# Side-chain substitutions in a minibinder against shikimate kinase

The target was shikimate kinase from a Gemmatimonadota bacterium, an enzyme of the pathway that supplies aromatic amino acids. The site comprised parts of two helices, a strand residue and nearby loops, and the binder was a helical protein of 64 residues.

Target sequence, possibly one domain of the full protein: MVHGDLPERVLLVGFMASGKSSTGEELASRLGWDFKDFDTVIAARARKSVSRIFAEDGETEFRRLESSVAEDLLARGDTVVASGGGWPAQPGAWKMVAEDTMTVWLKVSPAVAVWRASKQGPTRPLLDGEDGTEQATVLLLGREAAYGRAQYSLDSERYRAPEMADEILKLMKREDKRDR

Starting binder: MTLQQAEAIFLKALGQFKGIRATMKRKGEGATDAEHAEHKYLKSLILDTMEAYIKKDKEDRAAQ

Here is the predicted structure of the unmutated complex.
Amino acid sequence: MVHGDLPERVLLVGFMASGKSSTGEELASRLGWDFKDFDTVIAARARKSVSRIFAEDGETEFRRLESSVAEDLLARGDTVVASGGGWPAQPGAWKMVAEDTMTVWLKVSPAVAVWRASKQGPTRPLLDGEDGTEQATVLLLGREAAYGRAQYSLDSERYRAPEMADEILKLMKREDKRDR
Amino acid sequence: MTLQQAEAIFLKALGQFKGIRATMKRKGEGATDAEHAEHKYLKSLILDTMEAYIKKDKEDRAAQ
Repeated sequence: MVHGDLPERVLLVGFMASGKSSTGEELASRLGWDFKDFDTVIAARARKSVSRIFAEDGETEFRRLESSVAEDLLARGDTVVASGGGWPAQPGAWKMVAEDTMTVWLKVSPAVAVWRASKQGPTRPLLDGEDGTEQATVLLLGREAAYGRAQYSLDSERYRAPEMADEILKLMKREDKRDR
Repeated sequence: MTLQQAEAIFLKALGQFKGIRATMKRKGEGATDAEHAEHKYLKSLILDTMEAYIKKDKEDRAAQ
């Protein structure tokens, strides 16, 4: 992130059910910014749900759409962006992140992520079946290095969306004050 | 300053910011240096006024 100026955008990364969308919506509302979620925009462009894209078109096509959406959304100013859970681990993903972007990893344990996802319904394209916590653990372990490239991290198990937004605003304020 | 006063100051700054954002989106590359400066100023003002509101709310709750 460029010193002395507020960021042009905030990118939220993290595992499924880490609260990226709820936190991002809250933050954007408080800032008067737009909120964009990768999966929502992908689904709108494909004119079908993310789960149908995986089932009908396959992962390769999903990743192509995701990369195109990422390029568009990560170029916007005054925008909070929630990435897809797998996107930060994709080749070249972090090269799309401009210097004026504040990046935050919302951390969640696999067990809590699975529990939260079970309350929202059975469908996550990559996590299905009765051994969901074990699958989530393996998937998170494969992605943690990518999430760790974010400038900041916050514990989503410690905070609800309003408090998470408060914490991100404090980080934004600290960056602004450093160069005053 | 009361919590209600802190909130009103924040909401005024937010309204002004939304206004300048709308103007700059409409003008595109035609946005003036003064409009860019106002946008930068109001973005910072929102953070300052929101911090003041959150601090006051926390103080009021702690006093109970």

All structures and binding outcomes described here were predicted by computation rather than measured. Each design was made from the current lead, meaning the best sequence up to that point, and compared with it.

## F10Y

Replacing binder F10 with tyrosine greatly improved predicted binding. On helix 1, the phenylalanine had only grazed target R30, whereas the tyrosine hydrogen-bonded to that residue's backbone. The added hydroxyl probably gave a loosely placed ring a specific anchor. This design became the current lead.

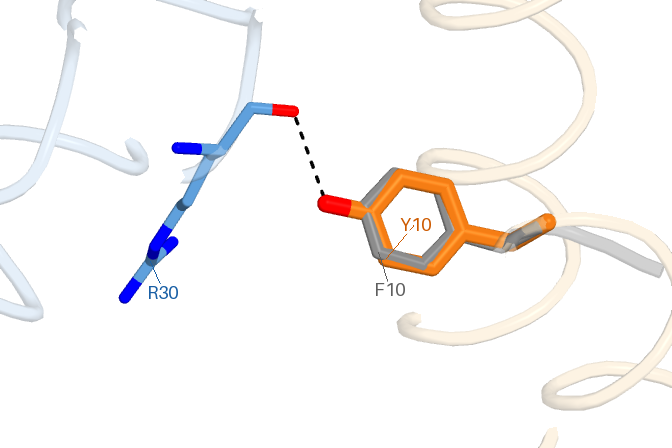
F10Y beside target R30, with the old side chain in gray, the new one in orange and the target's residues in blue. In every panel, a dashed line is a polar contact in that particular model; some don't hold up in repeat predictions, and the text doesn't count them.

## D48K

The D48K design, a charge reversal on binder helix 2, ranked lower. The aspartate had formed a salt bridge with target K173, while the lysine found no stable partner and may have been repelled. Binder L47 also lost its packing against target M172, although binder K18 gained contact with target G32. D48 was kept.

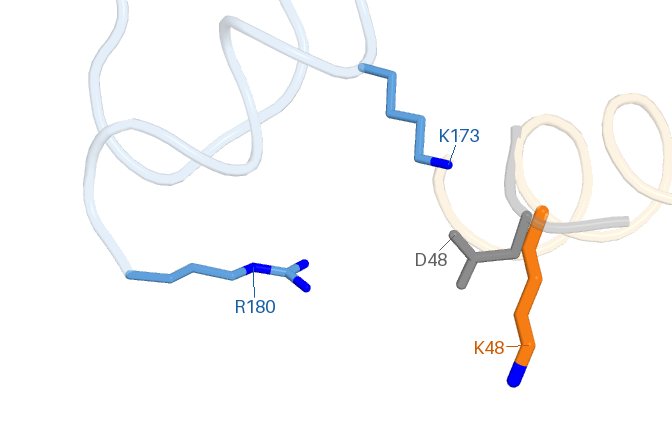
D48K shown with target K173 and R180.

## A6H

With A6H on helix 1, predicted binding was essentially unchanged. Neither alanine nor histidine made a lasting contact with the target, which suggested that the position lay outside the interface. The current lead kept its alanine.

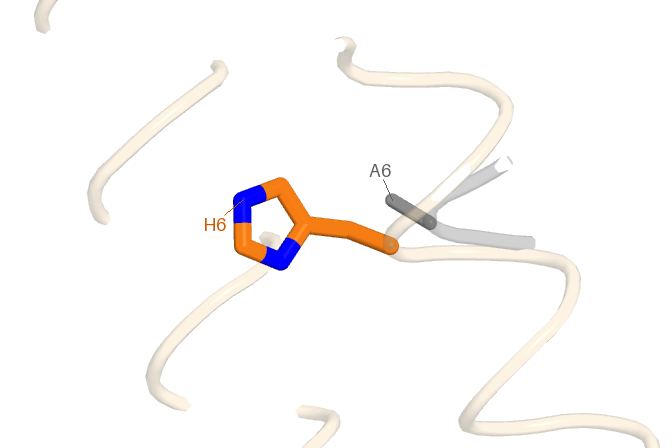
A6H, with no target residue near enough to be drawn.

## F17I

F17I was predicted to be highly damaging. The phenylalanine on helix 1 had rested against target loop residues G32 and W33, and isoleucine kept only G32. Binder K43 lost its contact with W33 too. New contacts from binder L14 and R21 did not compensate, so the broad, flat ring seemed to suit this loop better than a branched chain. F17 stayed.

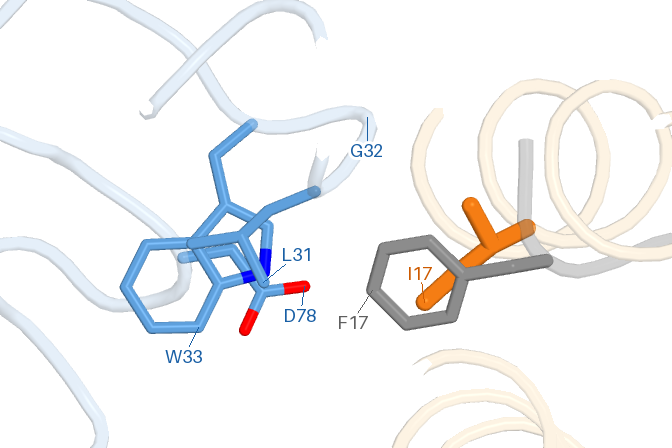
F17I with target L31, G32, W33 and D78.

## R21W and K40I

Combining R21W with K40I gave a design that ranked far lower and was dropped. It could not be placed reliably on the target. In the current lead, binder R21 formed salt bridges with target D34 and D78 and a hydrogen bond to the G32 backbone, while binder K40 paired with target D5. Removing positive charges from these acidic neighbours was a plausible cause, but the effects of the substitutions could not be separated.

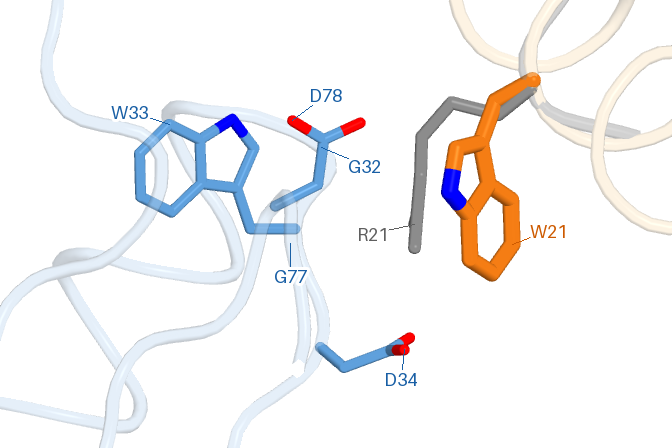
R21W laid onto the earlier design's pose, with target G32, W33, D34, G77 and D78.

## K40Y

The modelled interaction got weaker with K40Y on helix 2. Tyrosine lay against target L6 but gave up the lysine's salt bridge to target D5. The nonpolar contact was apparently worth less than the charge pair, and K40 was retained.

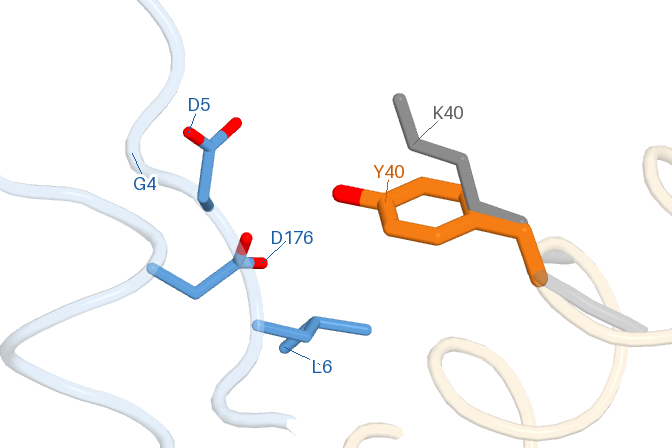
K40Y near target G4, D5, L6 and D176.

## M50L

Predicted affinity was higher after M50L, which was carried forward. Both side chains packed from helix 2 against target R30 and L169, so the contacts did not explain the gain. Leucine has fewer rotatable bonds than methionine and may have filled the space at a smaller cost in flexibility.

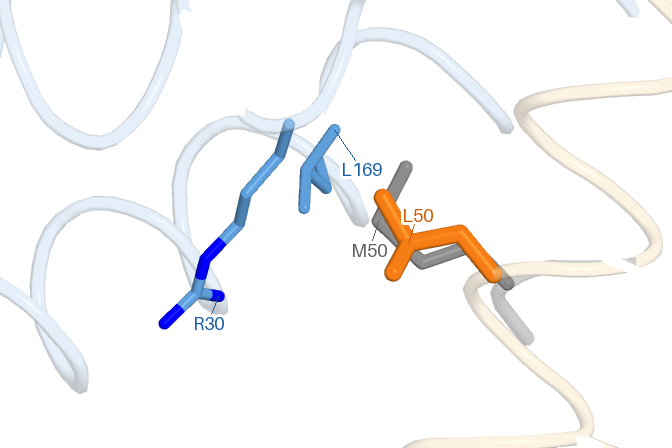
M50L alongside target R30 and L169.

## I46M

Substituting methionine for I46 on binder helix 2 sharply reduced predicted binding. Either residue contacted target L31, but binder L47 lost its contact with target M172, while binder K18 picked up target G32. The longer, unbranched chain may have disturbed how the helix sat. The substitution was discarded.

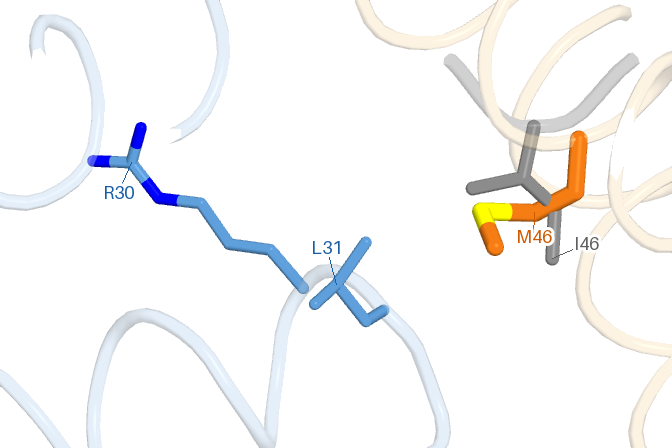
I46M with target R30 and L31.

## S44A

S44A was predicted to be tolerated, ranking about level with the current lead. The serine's hydrogen bond to target D176 disappeared, and alanine only brushed target L6 and R180. That bond probably added little, as is common where water can satisfy the same groups. S44 remained in place.

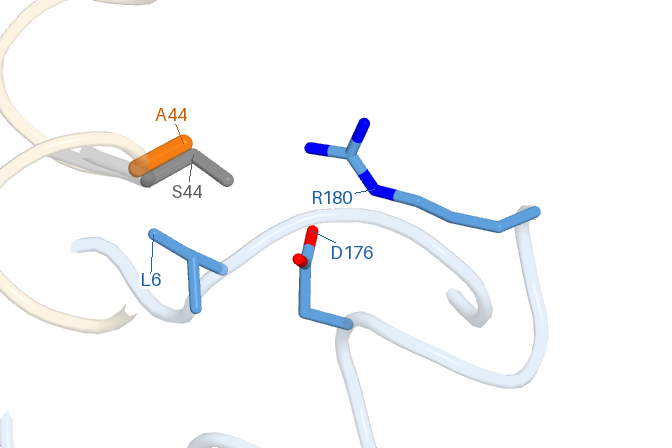
S44A near target L6, D176 and R180.

## K43R and I46A

Together, K43R and I46A lowered predicted affinity, and neither was kept. Arginine preserved the lysine's contacts with target P7, W33 and D78. However, it lost target L6 and exchanged the salt bridge to target E8 for packing and a backbone hydrogen bond. Alanine no longer reached target L31, and binder L47 lost target M172. Either substitution, or both, could have been responsible.

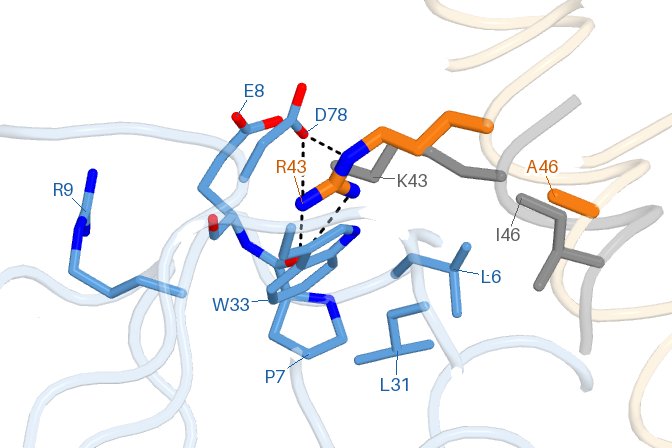
K43R and I46A with target L6, P7, E8, R9, L31, W33 and D78.

## F17V and K40R

The modelled interaction became much weaker when F17V was paired with K40R. Valine made only glancing contact with target L31 in place of the ring's packing on G32 and W33, and binder K43 again lost W33. Arginine kept the positive charge at position 40 but not the salt bridge to target D5. The resemblance to F17I pointed toward the missing ring, though K40R may have contributed. Both were set aside.

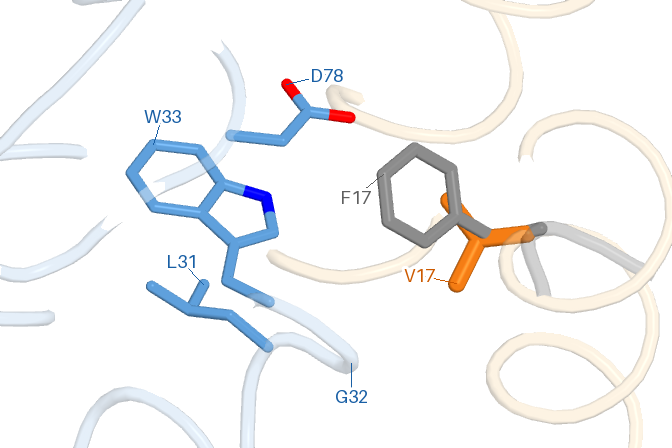
F17V beside target L31, G32, W33 and D78.

## Y10I

The Y10I design ranked far below the current lead and was not kept. No dependable binding pose emerged, so its contacts could not be read. Isoleucine lacks both the ring and the hydroxyl, and presumably could not replace the tyrosine's hydrogen bond to the backbone of target R30.

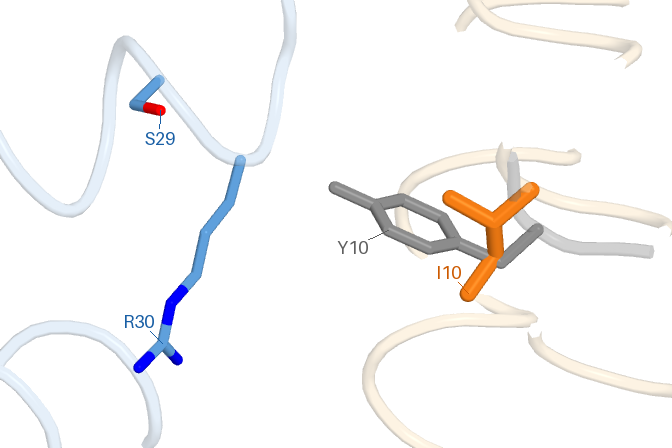
Y10I laid onto the earlier design's pose, with target S29 and R30.

## I46V and E51L

The pair I46V and E51L was predicted to be advantageous, and both entered the current lead. Valine, beta-branched like isoleucine, maintained the contact with target L31. At binder position 51, a salt bridge to target K173 gave way to leucine packing against target L169, K170 and K173, and binder L47 also reached L169. Lysine's long hydrocarbon stem can serve as a nonpolar surface, which may explain why leucine fitted, but neither substitution was tested alone.

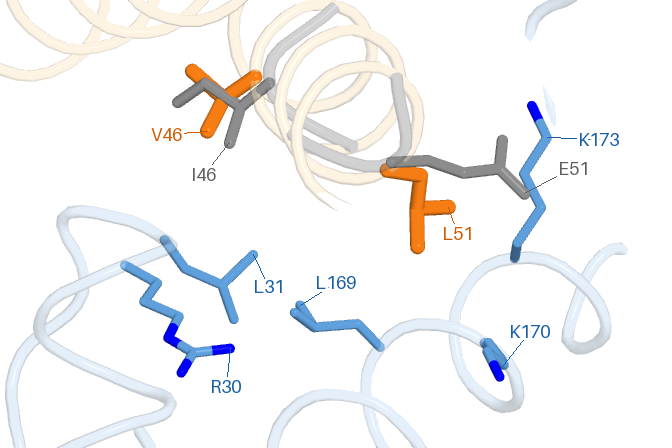
E51L and I46V with target R30, L31, L169, K170 and K173.

## F17N and I54V

Predicted binding was greatly reduced by F17N with I54V, so the current lead stood. Valine at 54 still packed against target D166. The small, polar asparagine scarcely met target L31 and lost the ring's contacts with G32 and W33. Binder K43 gained packing on target D78 but lost W33 and its hydrogen bond to the P7 backbone. Position 17 was the likelier cause, although this design did not isolate it.

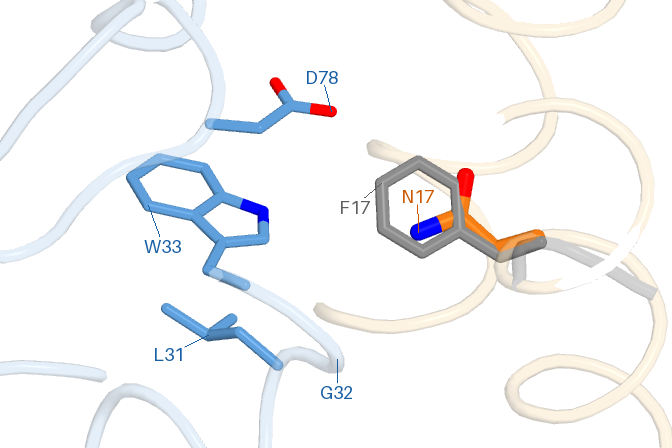
F17N shown with target L31, G32, W33 and D78.

## R21M

On its own, R21M ranked lower. Methionine still lay against target D78, but it formed neither the arginine's salt bridges to target D34 and D78 nor its hydrogen bond to the G32 backbone. This acidic patch appeared to reward the charged head group as well as a long chain, and R21 was kept.

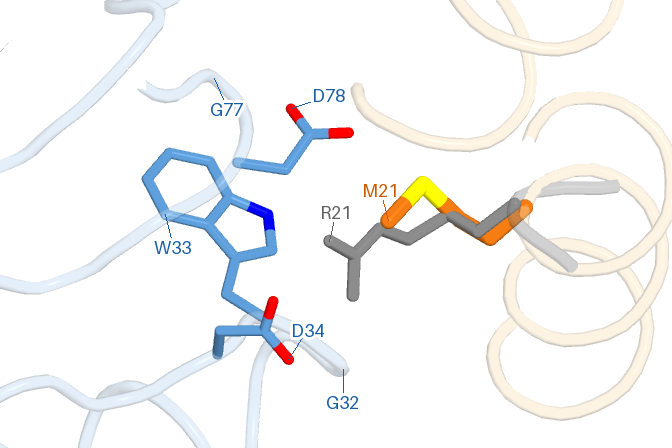
R21M with target G32, W33, D34, G77 and D78.

## The design with F10Y, I46V, M50L and E51L

The best design overall carried these four substitutions. It ranked far higher than the start, and its interface was predicted with confidence.

Final binder: MTLQQAEAIYLKALGQFKGIRATMKRKGEGATDAEHAEHKYLKSLVLDTLLAYIKKDKEDRAAQ

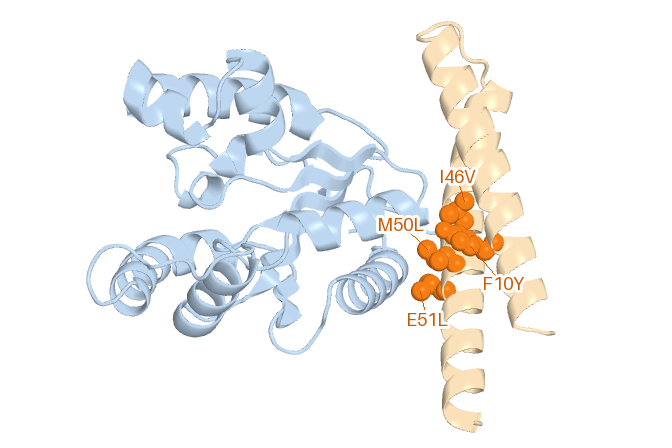
The whole final complex, with the target in pale blue, the binder in pale orange and the side chains that differ from the start as orange spheres.

## What this target wants from a binder

On binder helix 1, the predictions favored tyrosine at 10 to hydrogen-bond to the backbone of target R30, phenylalanine at 17 to cover target G32 and W33, and arginine at 21 to pair with target D34 and D78.

On helix 2, they favored a nonpolar face: a beta-branched residue at 46 against target L31, and leucines at 47, 50 and 51 around target L169. Complementary charges bordered it, with binder K43 meeting target E8 and D78, and binder D48 meeting target K173. L47 was never varied, and positions 43 and 51 changed only alongside 46, so those preferences were less certain. Lysine was preferred to tyrosine at 40, although its salt bridge was not seen in the final model.

The predictions argued against replacing the rings at 10 or 17 with non-aromatic side chains, removing the charge at 21, reversing it at 48, or placing methionine at 46. Histidine at 6 and alanine at 44 made little difference.